# A nanobody against a bacterial nucleoside 2-deoxyribosyltransferase

The target is a bacterial nucleoside 2-deoxyribosyltransferase. The site is a mostly helical patch of its surface, and the binder is a 112-residue nanobody.

Target sequence: MAKIYVASSWRNSYQQDVVSFLRNEGHEVYDFTHPNGDMSYGFSWSSIDPNWKNWSTQQYKEALNHPIAQKGFDLDFNAMKWADVCVMVLPCGRSANTEAGWMKGAGKRVMVYSPKKEEPELMYKIYDFISDSMFRINDEINRV

Starting nanobody: EVQLVESGGGLVQAGGSLRLSCVASGITLENHYMAWYRQPPGNERDWVATIFRSLIEYADSVKGRFTVSRDNAKNTLYLQMNSLEPEDTATYYCWDRRNKIWGQGTLVTVSS

This is the structural model for those sequences.
């Protein structure tokens, strides 16, 4: 039994199955697509400004402090602090990599699930375990 | 009464292909942790593959040659075996972790 933060992309086709699997194994799991079970939640920059794609750096910086952005950030960041383990599900983007990196730096365990061949990333050497099998990742989670 | 019934075994020449089926009754297999095992003559059961939804792992000895799949509408787990070798000769079993049940097995014989 572990408290797990699953880091991935909204477009990742394995992420929902990874969440379901880890819950079925008896872990507590944060799913960023349904924070605290809220099926209606979904962060979008367009909820702040429909013209977000044209933002300057200054507008982007200011938008990070908007109440909608603050709510989305707090949901994920509180879960990152709450969890003991991060499972990063590839492929993913900048957000998941930032989350996993922060969690490793905070002294937490980070597992990388790479179900398909990916271009190697040298900096993943900092992480605790990399596998193409969630079953082996679950074994590694339970080893400690 | 939960049952798993394997079928599709038989005699095949080396290099050939065979597809095994595991039909479940008394349960719906959707979201089940399932596995294929095999027992060569005179030996212990060896793990072959595991599946949970889209999450799949294969034993090194079968990677690239065997493929597991599931058809939820037919409540059936499949094992597609390609490039068969004599060392693949065994009785093949499906296993359901949730109910801790085995099928009766189906014999695969690969001739050289």
């Amino acid at each position: 039994m572990a408290k797990i933060y699953v880091a991935s992309s909204w477009r990742n086709s394995y992420q929902q199955d990874v969440v379901s699997f880890l819950r079925n194994e008896g872990h507590e799991v944060y799913d960023f697509t349904h924070p605290n079970g809220d099926m209606s939640y979904g962060f979008s920059w367009s909820s702040i400004d429909p013209n977000w794609k044209n933002w300057s750096t200054q507008q982007y910086k200011e938008a990070l402090n908007h109440p909608i952005a603050q709510k989305g950030f707090d949901l994920d960041f509180n879960a990152m602090k709450w969890a003991d383990v991060c499972v990063m599900v590839l492929p993913c983007g900048r957000s998941a990599n930032t989350e996993a990196g922060w969690m490793k730096g905070a002294g937490k365990r980070v597992m990388v699930y790479s179900p398909k061949k990916e271009e190697p990333e040298l900096m993943y050497k900092i992480y605790d375990f990399i596998s193409d099998s969630m079953f082996r990742i679950n074994d590694e989670i339970n080893r400690v | 009464e939960v049952q798993l019934v394997e079928s599709g075994g038989g005699l095949v020449q080396a290099g050939g292909s065979l597809r095994l089926s595991c039909v479940a009754s008394g349960i719906t297999l959707e979201n089940h942790y399932m596995a294929w095992y095999r027992q060569p003559p005179g030996n212990e059961r060896d793990w072959v593959a595991t599946i949970f939804r889209s999450l799949i792992e294969y034993a090194d000895s079968v990677k690239g040659r065997f493929t597991v799949s599931r058809d939820n509408a037919k409540n059936t787990l499949y094992l597609q075996m390609n490039s068969l070798e004599p060392e693949d000769t065994a009785t093949y079993y499906c296993w359901d972790r949730r109910n801790k049940i085995w099928g009766q097995g189906t014999l695969v014989t690969v001739s050289s």

Numbering is sequential along each chain and follows no antibody scheme. All structures and binding outcomes here come from computation, with nothing measured experimentally.

On the target, one helical stretch supplies Y14, D17, V18, S20, F21, N24 and E25, and another supplies M134, F135 and R136. Strand residue Y113 and loop residues D132 and S133 complete the site. The starting nanobody meets it through Y33 in CDR1, R97 in CDR3, and T50, F52, R53, S54, L55 and E57 in CDR2.

## The hydrophobic patch and its rim

Trial 1 assesses binding for L55→R, and the variant is predicted to bind far less strongly than the starting design. Binder L55 nestles against target D17, V18, F21, Y113, M134 and F135. With arginine, the complex cannot be modelled reliably. Burying a long, charged side chain among mostly nonpolar neighbours probably costs more than the target's D17 could repay.

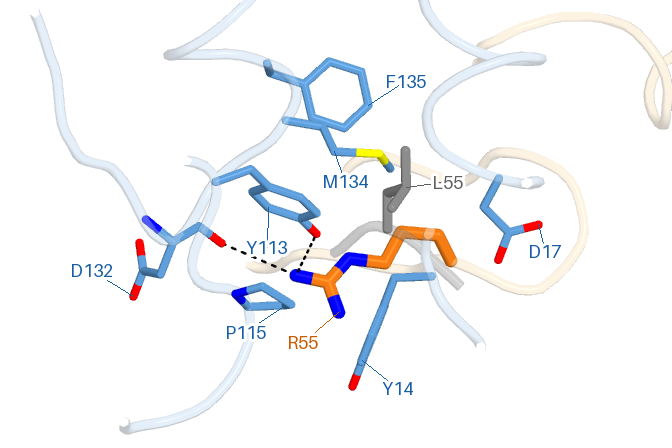
Binder L55→R, with the old side chain in gray, the new one in orange, and target residues including D17, Y113, M134 and F135 in blue. Throughout, dashed lines are the polar contacts of just the one model drawn; the text counts only contacts that most of the models share.

In trial 2, F52→Y/R98→K produces tighter predicted binding than the starting design. Binder Y52 keeps the phenylalanine's contacts with target S20, F21, N24 and F135 and adds a hydrogen bond to S20. In CDR3, R98 only grazes target N24, and K98 has no stable partner. The new hydroxyl is a plausible cause, though neither mutation is tested alone. Both are carried forward.

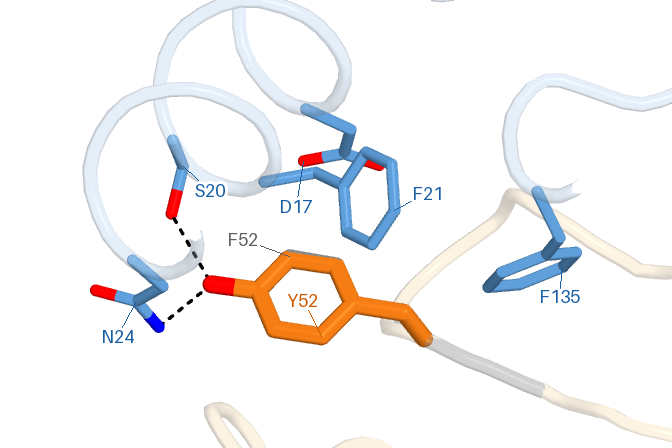
Binder F52→Y beside target D17, S20, F21, N24 and F135.

With L55→I present in trial 3, the binder's hold is expected to loosen greatly relative to the best design so far. Isoleucine still touches target D17, V18, F21 and M134 but loses Y113 and F135. Binder Y52 also parts from target N24 and F135, and binder E57 stops resting against target R136. Binder Y33 gains contact with target N24 and hydrogen bonds to E25 and the F21 backbone, without making up the loss. Branching closer to the backbone seems to change how the whole loop sits.

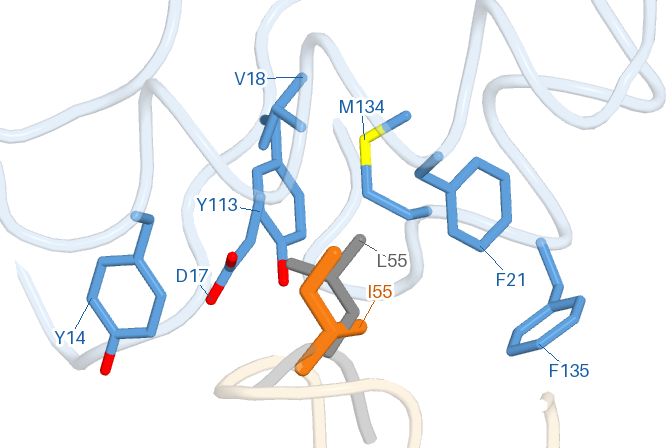
Binder L55→I among target D17, V18, F21, Y113, M134 and F135.

Note on I56→F, trial 4: predicted binding stays about level. Either side chain at this CDR2 position only brushes target D132 and F135, so the ring apparently finds no extra surface to use. The binder keeps I56.

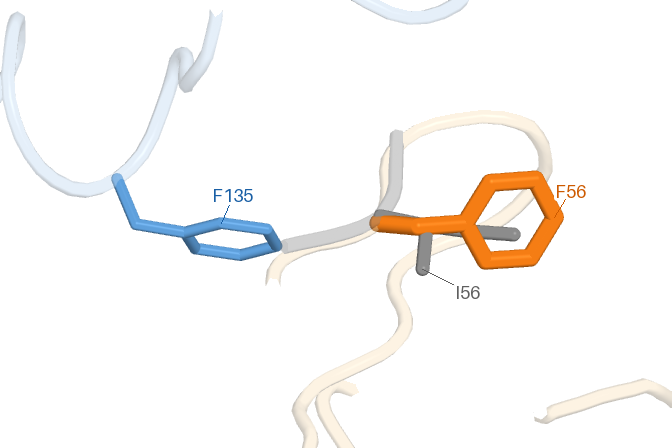
Binder I56→F near target F135.

The L55→I/E57→T mutant of trial 5 is expected to bind far less avidly than the best design so far. Binder E57 lies against target S133, F135 and R136, with a hydrogen bond to S133 and a salt bridge to R136. Threonine cannot supply that charge, but the mutant yields no dependable structure to inspect. Since L55→I is already very damaging alone, the threonine's share is unknown.

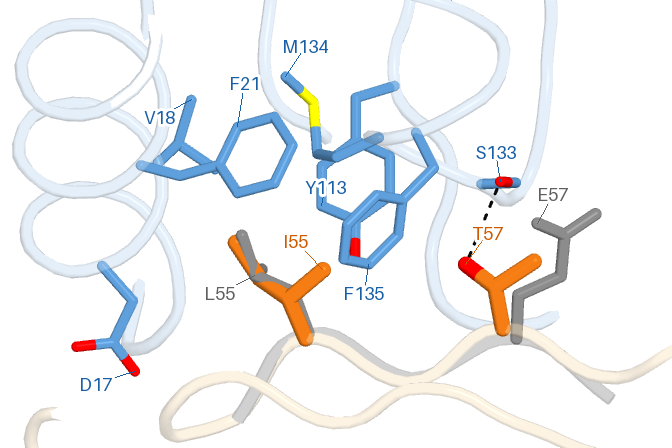
Binder L55→I/E57→T with target V18, F21, Y113, S133, M134 and F135.

## Along the target helix from Y14 to N24

In trial 6, the Y52→M variant is modelled as engaging the target much less strongly than the best design so far. It finds no convincing placement. Methionine is hydrophobic but flexible, and it probably misses both the flat ring that meets target F21 and F135 and the hydroxyl available to target S20.

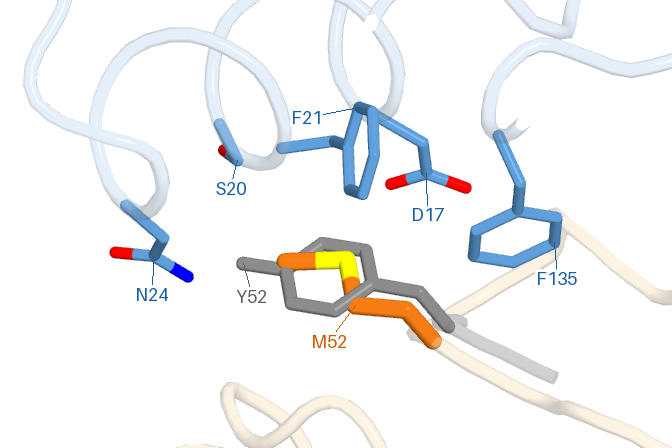
Binder Y52→M beside target S20, F21, N24 and F135.

Trial 7 examines S54→D, which is predicted to bind far more weakly than the best design so far. Binder S54 touches target Y14 and hydrogen-bonds to target D17 through both side chain and backbone. Aspartate loses these interactions and sets its negative charge next to that of D17, making repulsion the likely explanation.

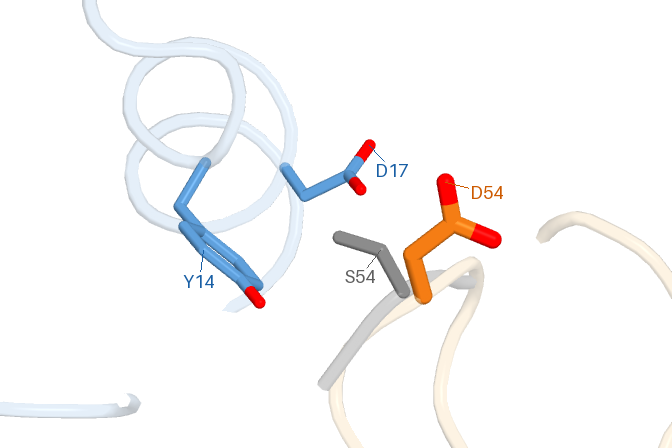
Binder S54→D with target Y14 and D17.

L55→N in trial 8, compared with the best design so far, gives much looser computed binding. No trustworthy arrangement of the complex emerges. Asparagine is close to leucine in size, which suggests that filling the space is insufficient: a polar amide would shed water to sit against target V18, F21 and M134, with little in return.

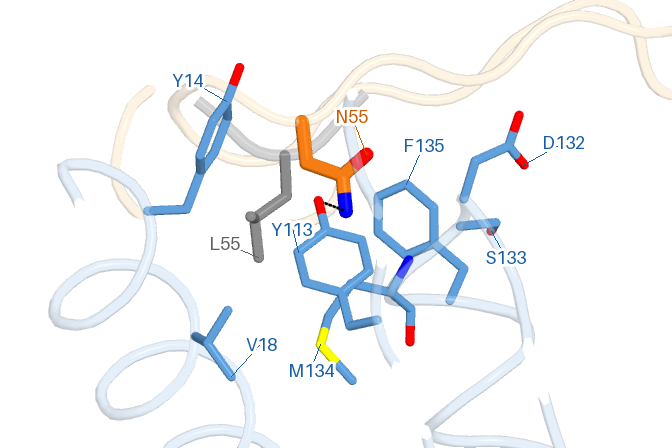
Binder L55→N among target Y14, V18, Y113, M134 and F135.

Once Y52→H is introduced in trial 9, the binder's grip is predicted to slacken sharply. The model leaves its position uncertain. Histidine retains a ring, but a smaller, more polar one that may cover target F21 and F135 less well than tyrosine does.

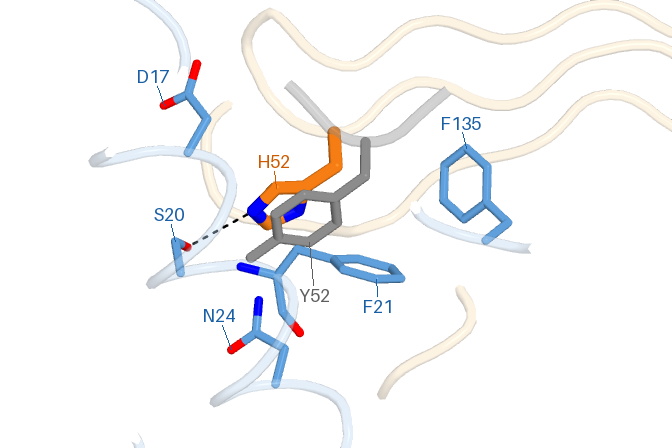
Binder Y52→H beside target S20, F21, N24 and F135.

## The flanks near target D17 and R136

Note on I56→V, trial 10: predicted binding goes up, and the mutation is carried forward. Valine, like isoleucine, makes only glancing contact with target D132 and F135. The contacts do not explain the gain.

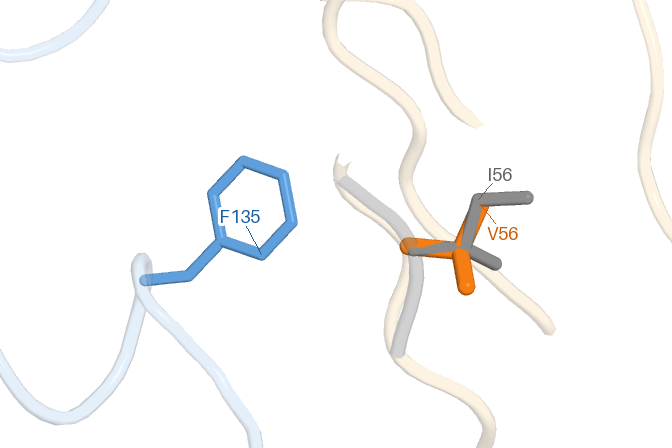
Binder I56→V near target F135.

The S54→G mutant of trial 11 is expected to bind less avidly than the best design so far. Glycine preserves the backbone hydrogen bond to target D17 but gives up the side-chain bond and the contact with target Y14. The penalty is milder than with aspartate, consistent with removing a useful hydroxyl without adding a repelling charge.

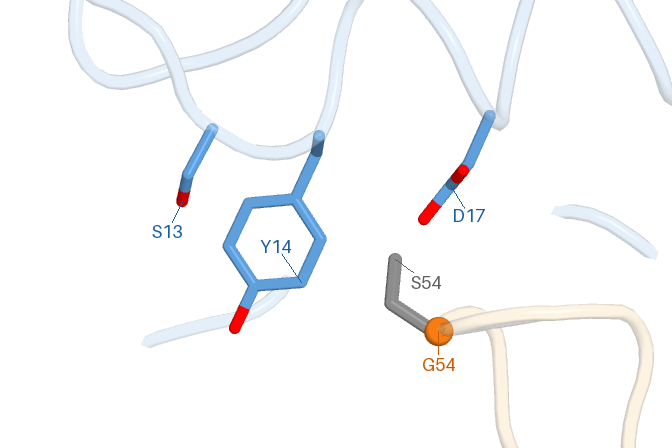
Binder S54→G with target S13, Y14 and D17.

In trial 12, the E57→D variant is predicted to engage the target more strongly than the best design so far, and takes its place. Aspartate keeps the hydrogen bond to target S133, the salt bridge to R136 and the contact with F135. Binder Y58 gains a backbone hydrogen bond to target R136, while binder R53 loses some packing against target S20. The shorter acid may draw the neighbouring backbone closer, apparently enough to offset its new proximity to the target's negative D132.

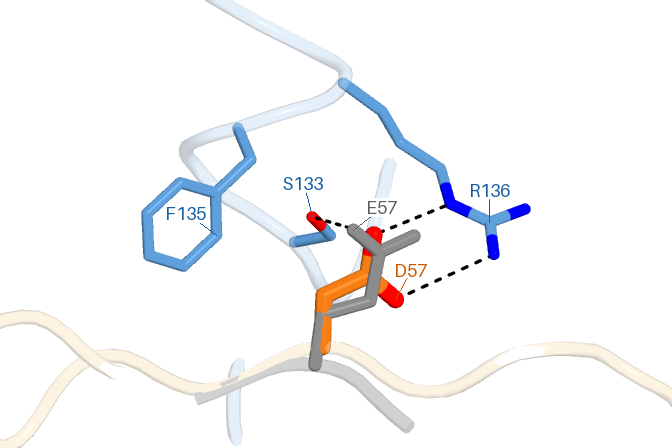
Binder E57→D with target S133, F135 and R136.

## The surface around target F21 and F135

Trial 13 assesses L55→F, and its computed binding is far weaker than that of the best design so far. Phenylalanine reaches the same target residues as leucine. However, binder S54 loses target Y14, and binder D57 no longer lies against target R136 or close to D132. The larger ring may wedge its neighbours away, so an unchanged set of partners need not mean an equally good fit.

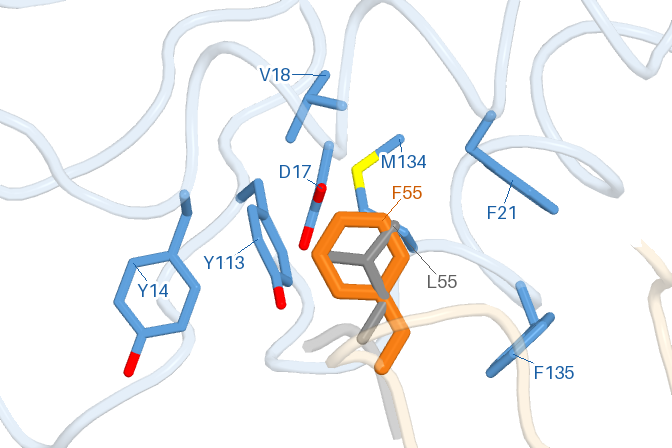
Binder L55→F among target Y14, V18, F21, Y113, M134 and F135.

R53→G/L55→Y in trial 14 produces much looser predicted binding than the best design so far. The complex is too uncertain to read. Glycine removes the arginine that forms a salt bridge with target D17 and a hydrogen bond with S20, while tyrosine brings bulk and a hydroxyl to the hydrophobic patch. Either could contribute.

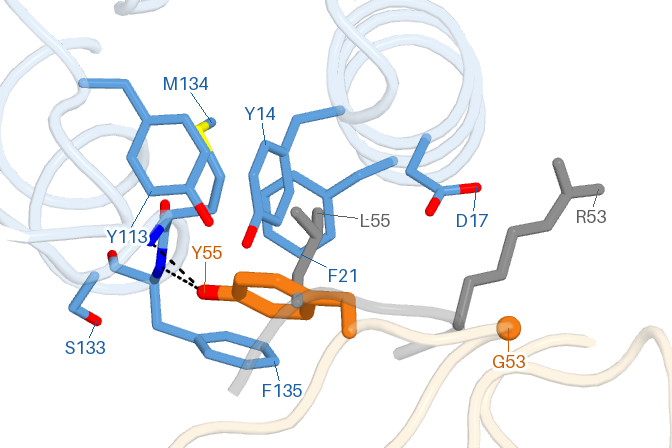
Binder R53→G/L55→Y with target Y14, D17, F21, Y113, M134 and F135.

With Y52→L/D57→S in place in trial 15, the binder's hold is expected to weaken greatly. Binder L52 still meets target F21 and F135 but loses S20 and N24. Binder S57 keeps the hydrogen bond to target S133 and touches F135, but has no salt bridge to R136. Elsewhere, binder K63 comes near the like-charged target R136, binder Y33 leaves target F21, and binder R53 loses its bond to target S20. Lost polar interactions probably matter, though the two mutations cannot be separated.

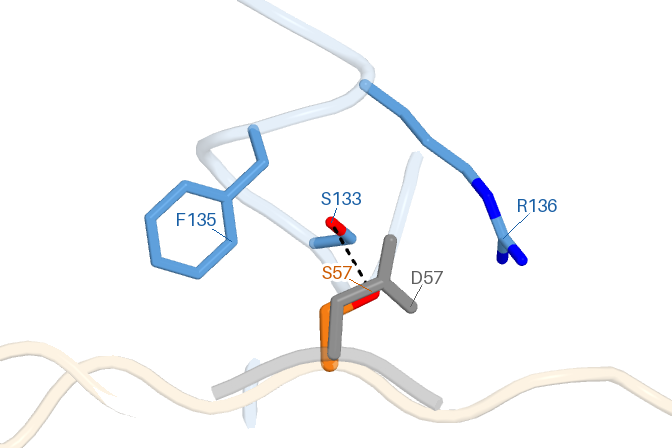
Binder D57→S with target S133, F135 and R136.

Note on L55→W, trial 16: predicted binding drops steeply. No credible bound structure replaces the leucine complex. Tryptophan is presumably too large for the space between target V18, F21, Y113 and M134, in keeping with the phenylalanine result.

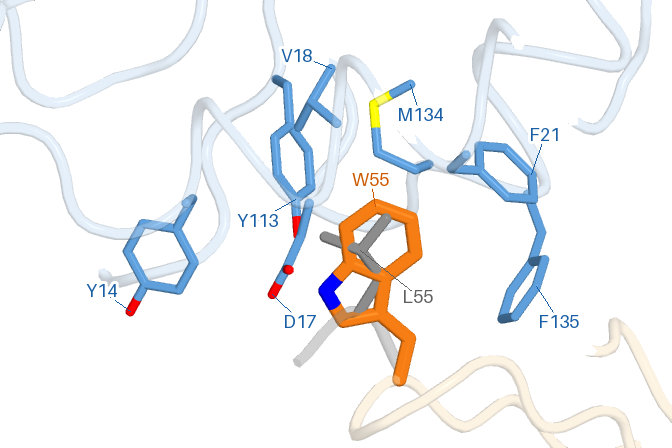
Binder L55→W among target V18, F21, Y113, M134 and F135.

The L55→F/D57→Y mutant of trial 17 is expected to bind far less avidly than the best design so far. Its placement on the target is unresolved. Tyrosine removes the charge that pairs with target R136, but L55→F alone already causes a large loss, so the tyrosine's own effect remains open.

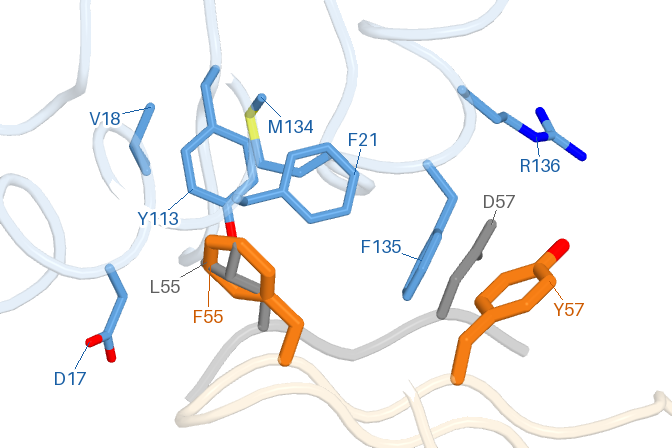
Binder L55→F/D57→Y with target F21, Y113, M134, F135 and R136.

## The whole interface

The best design overall comes from trial 12 and carries F52→Y/I56→V/E57→D/R98→K. It is predicted to bind far better than the start, with a confidently modelled interface. Its framework also takes part, through salt bridges from binder D60 to target R136 and from binder K63 to target D132.

Final nanobody: EVQLVESGGGLVQAGGSLRLSCVASGITLENHYMAWYRQPPGNERDWVATIYRSLVDYADSVKGRFTVSRDNAKNTLYLQMNSLEPEDTATYYCWDRKNKIWGQGTLVTVSS

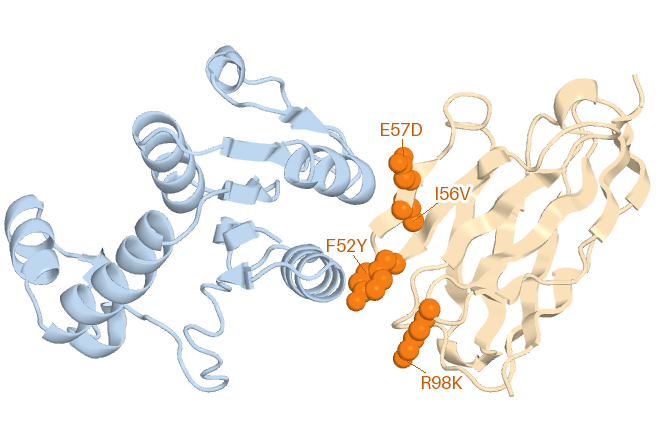
The final complex, with the target in pale blue, the binder in pale orange, and side chains that differ from the start as orange spheres.

The predictions favor an interface carried by CDR2, with leucine at binder position 55 seated among target V18, F21, Y113, M134 and F135. The charged, polar, beta-branched and aromatic replacements tried there all fare far worse. At binder position 52 they favor a six-membered aromatic ring against target F21 and F135, probably best as tyrosine, which also bonds to target S20. Methionine and histidine are poor substitutes.

Around that core, the predictions favor serine at binder position 54 to hydrogen-bond with target D17, and disfavor glycine and especially aspartate there. Binder position 57 does best with a short acid facing target S133 and R136. Valine is preferred at binder position 56, for reasons the contacts leave unclear. Binder R53 and R97 complement target D17 and E25, although neither is tested in isolation. What the models chiefly warn against is altering the size, shape or polarity of the central leucine, or facing target D17 with another acid.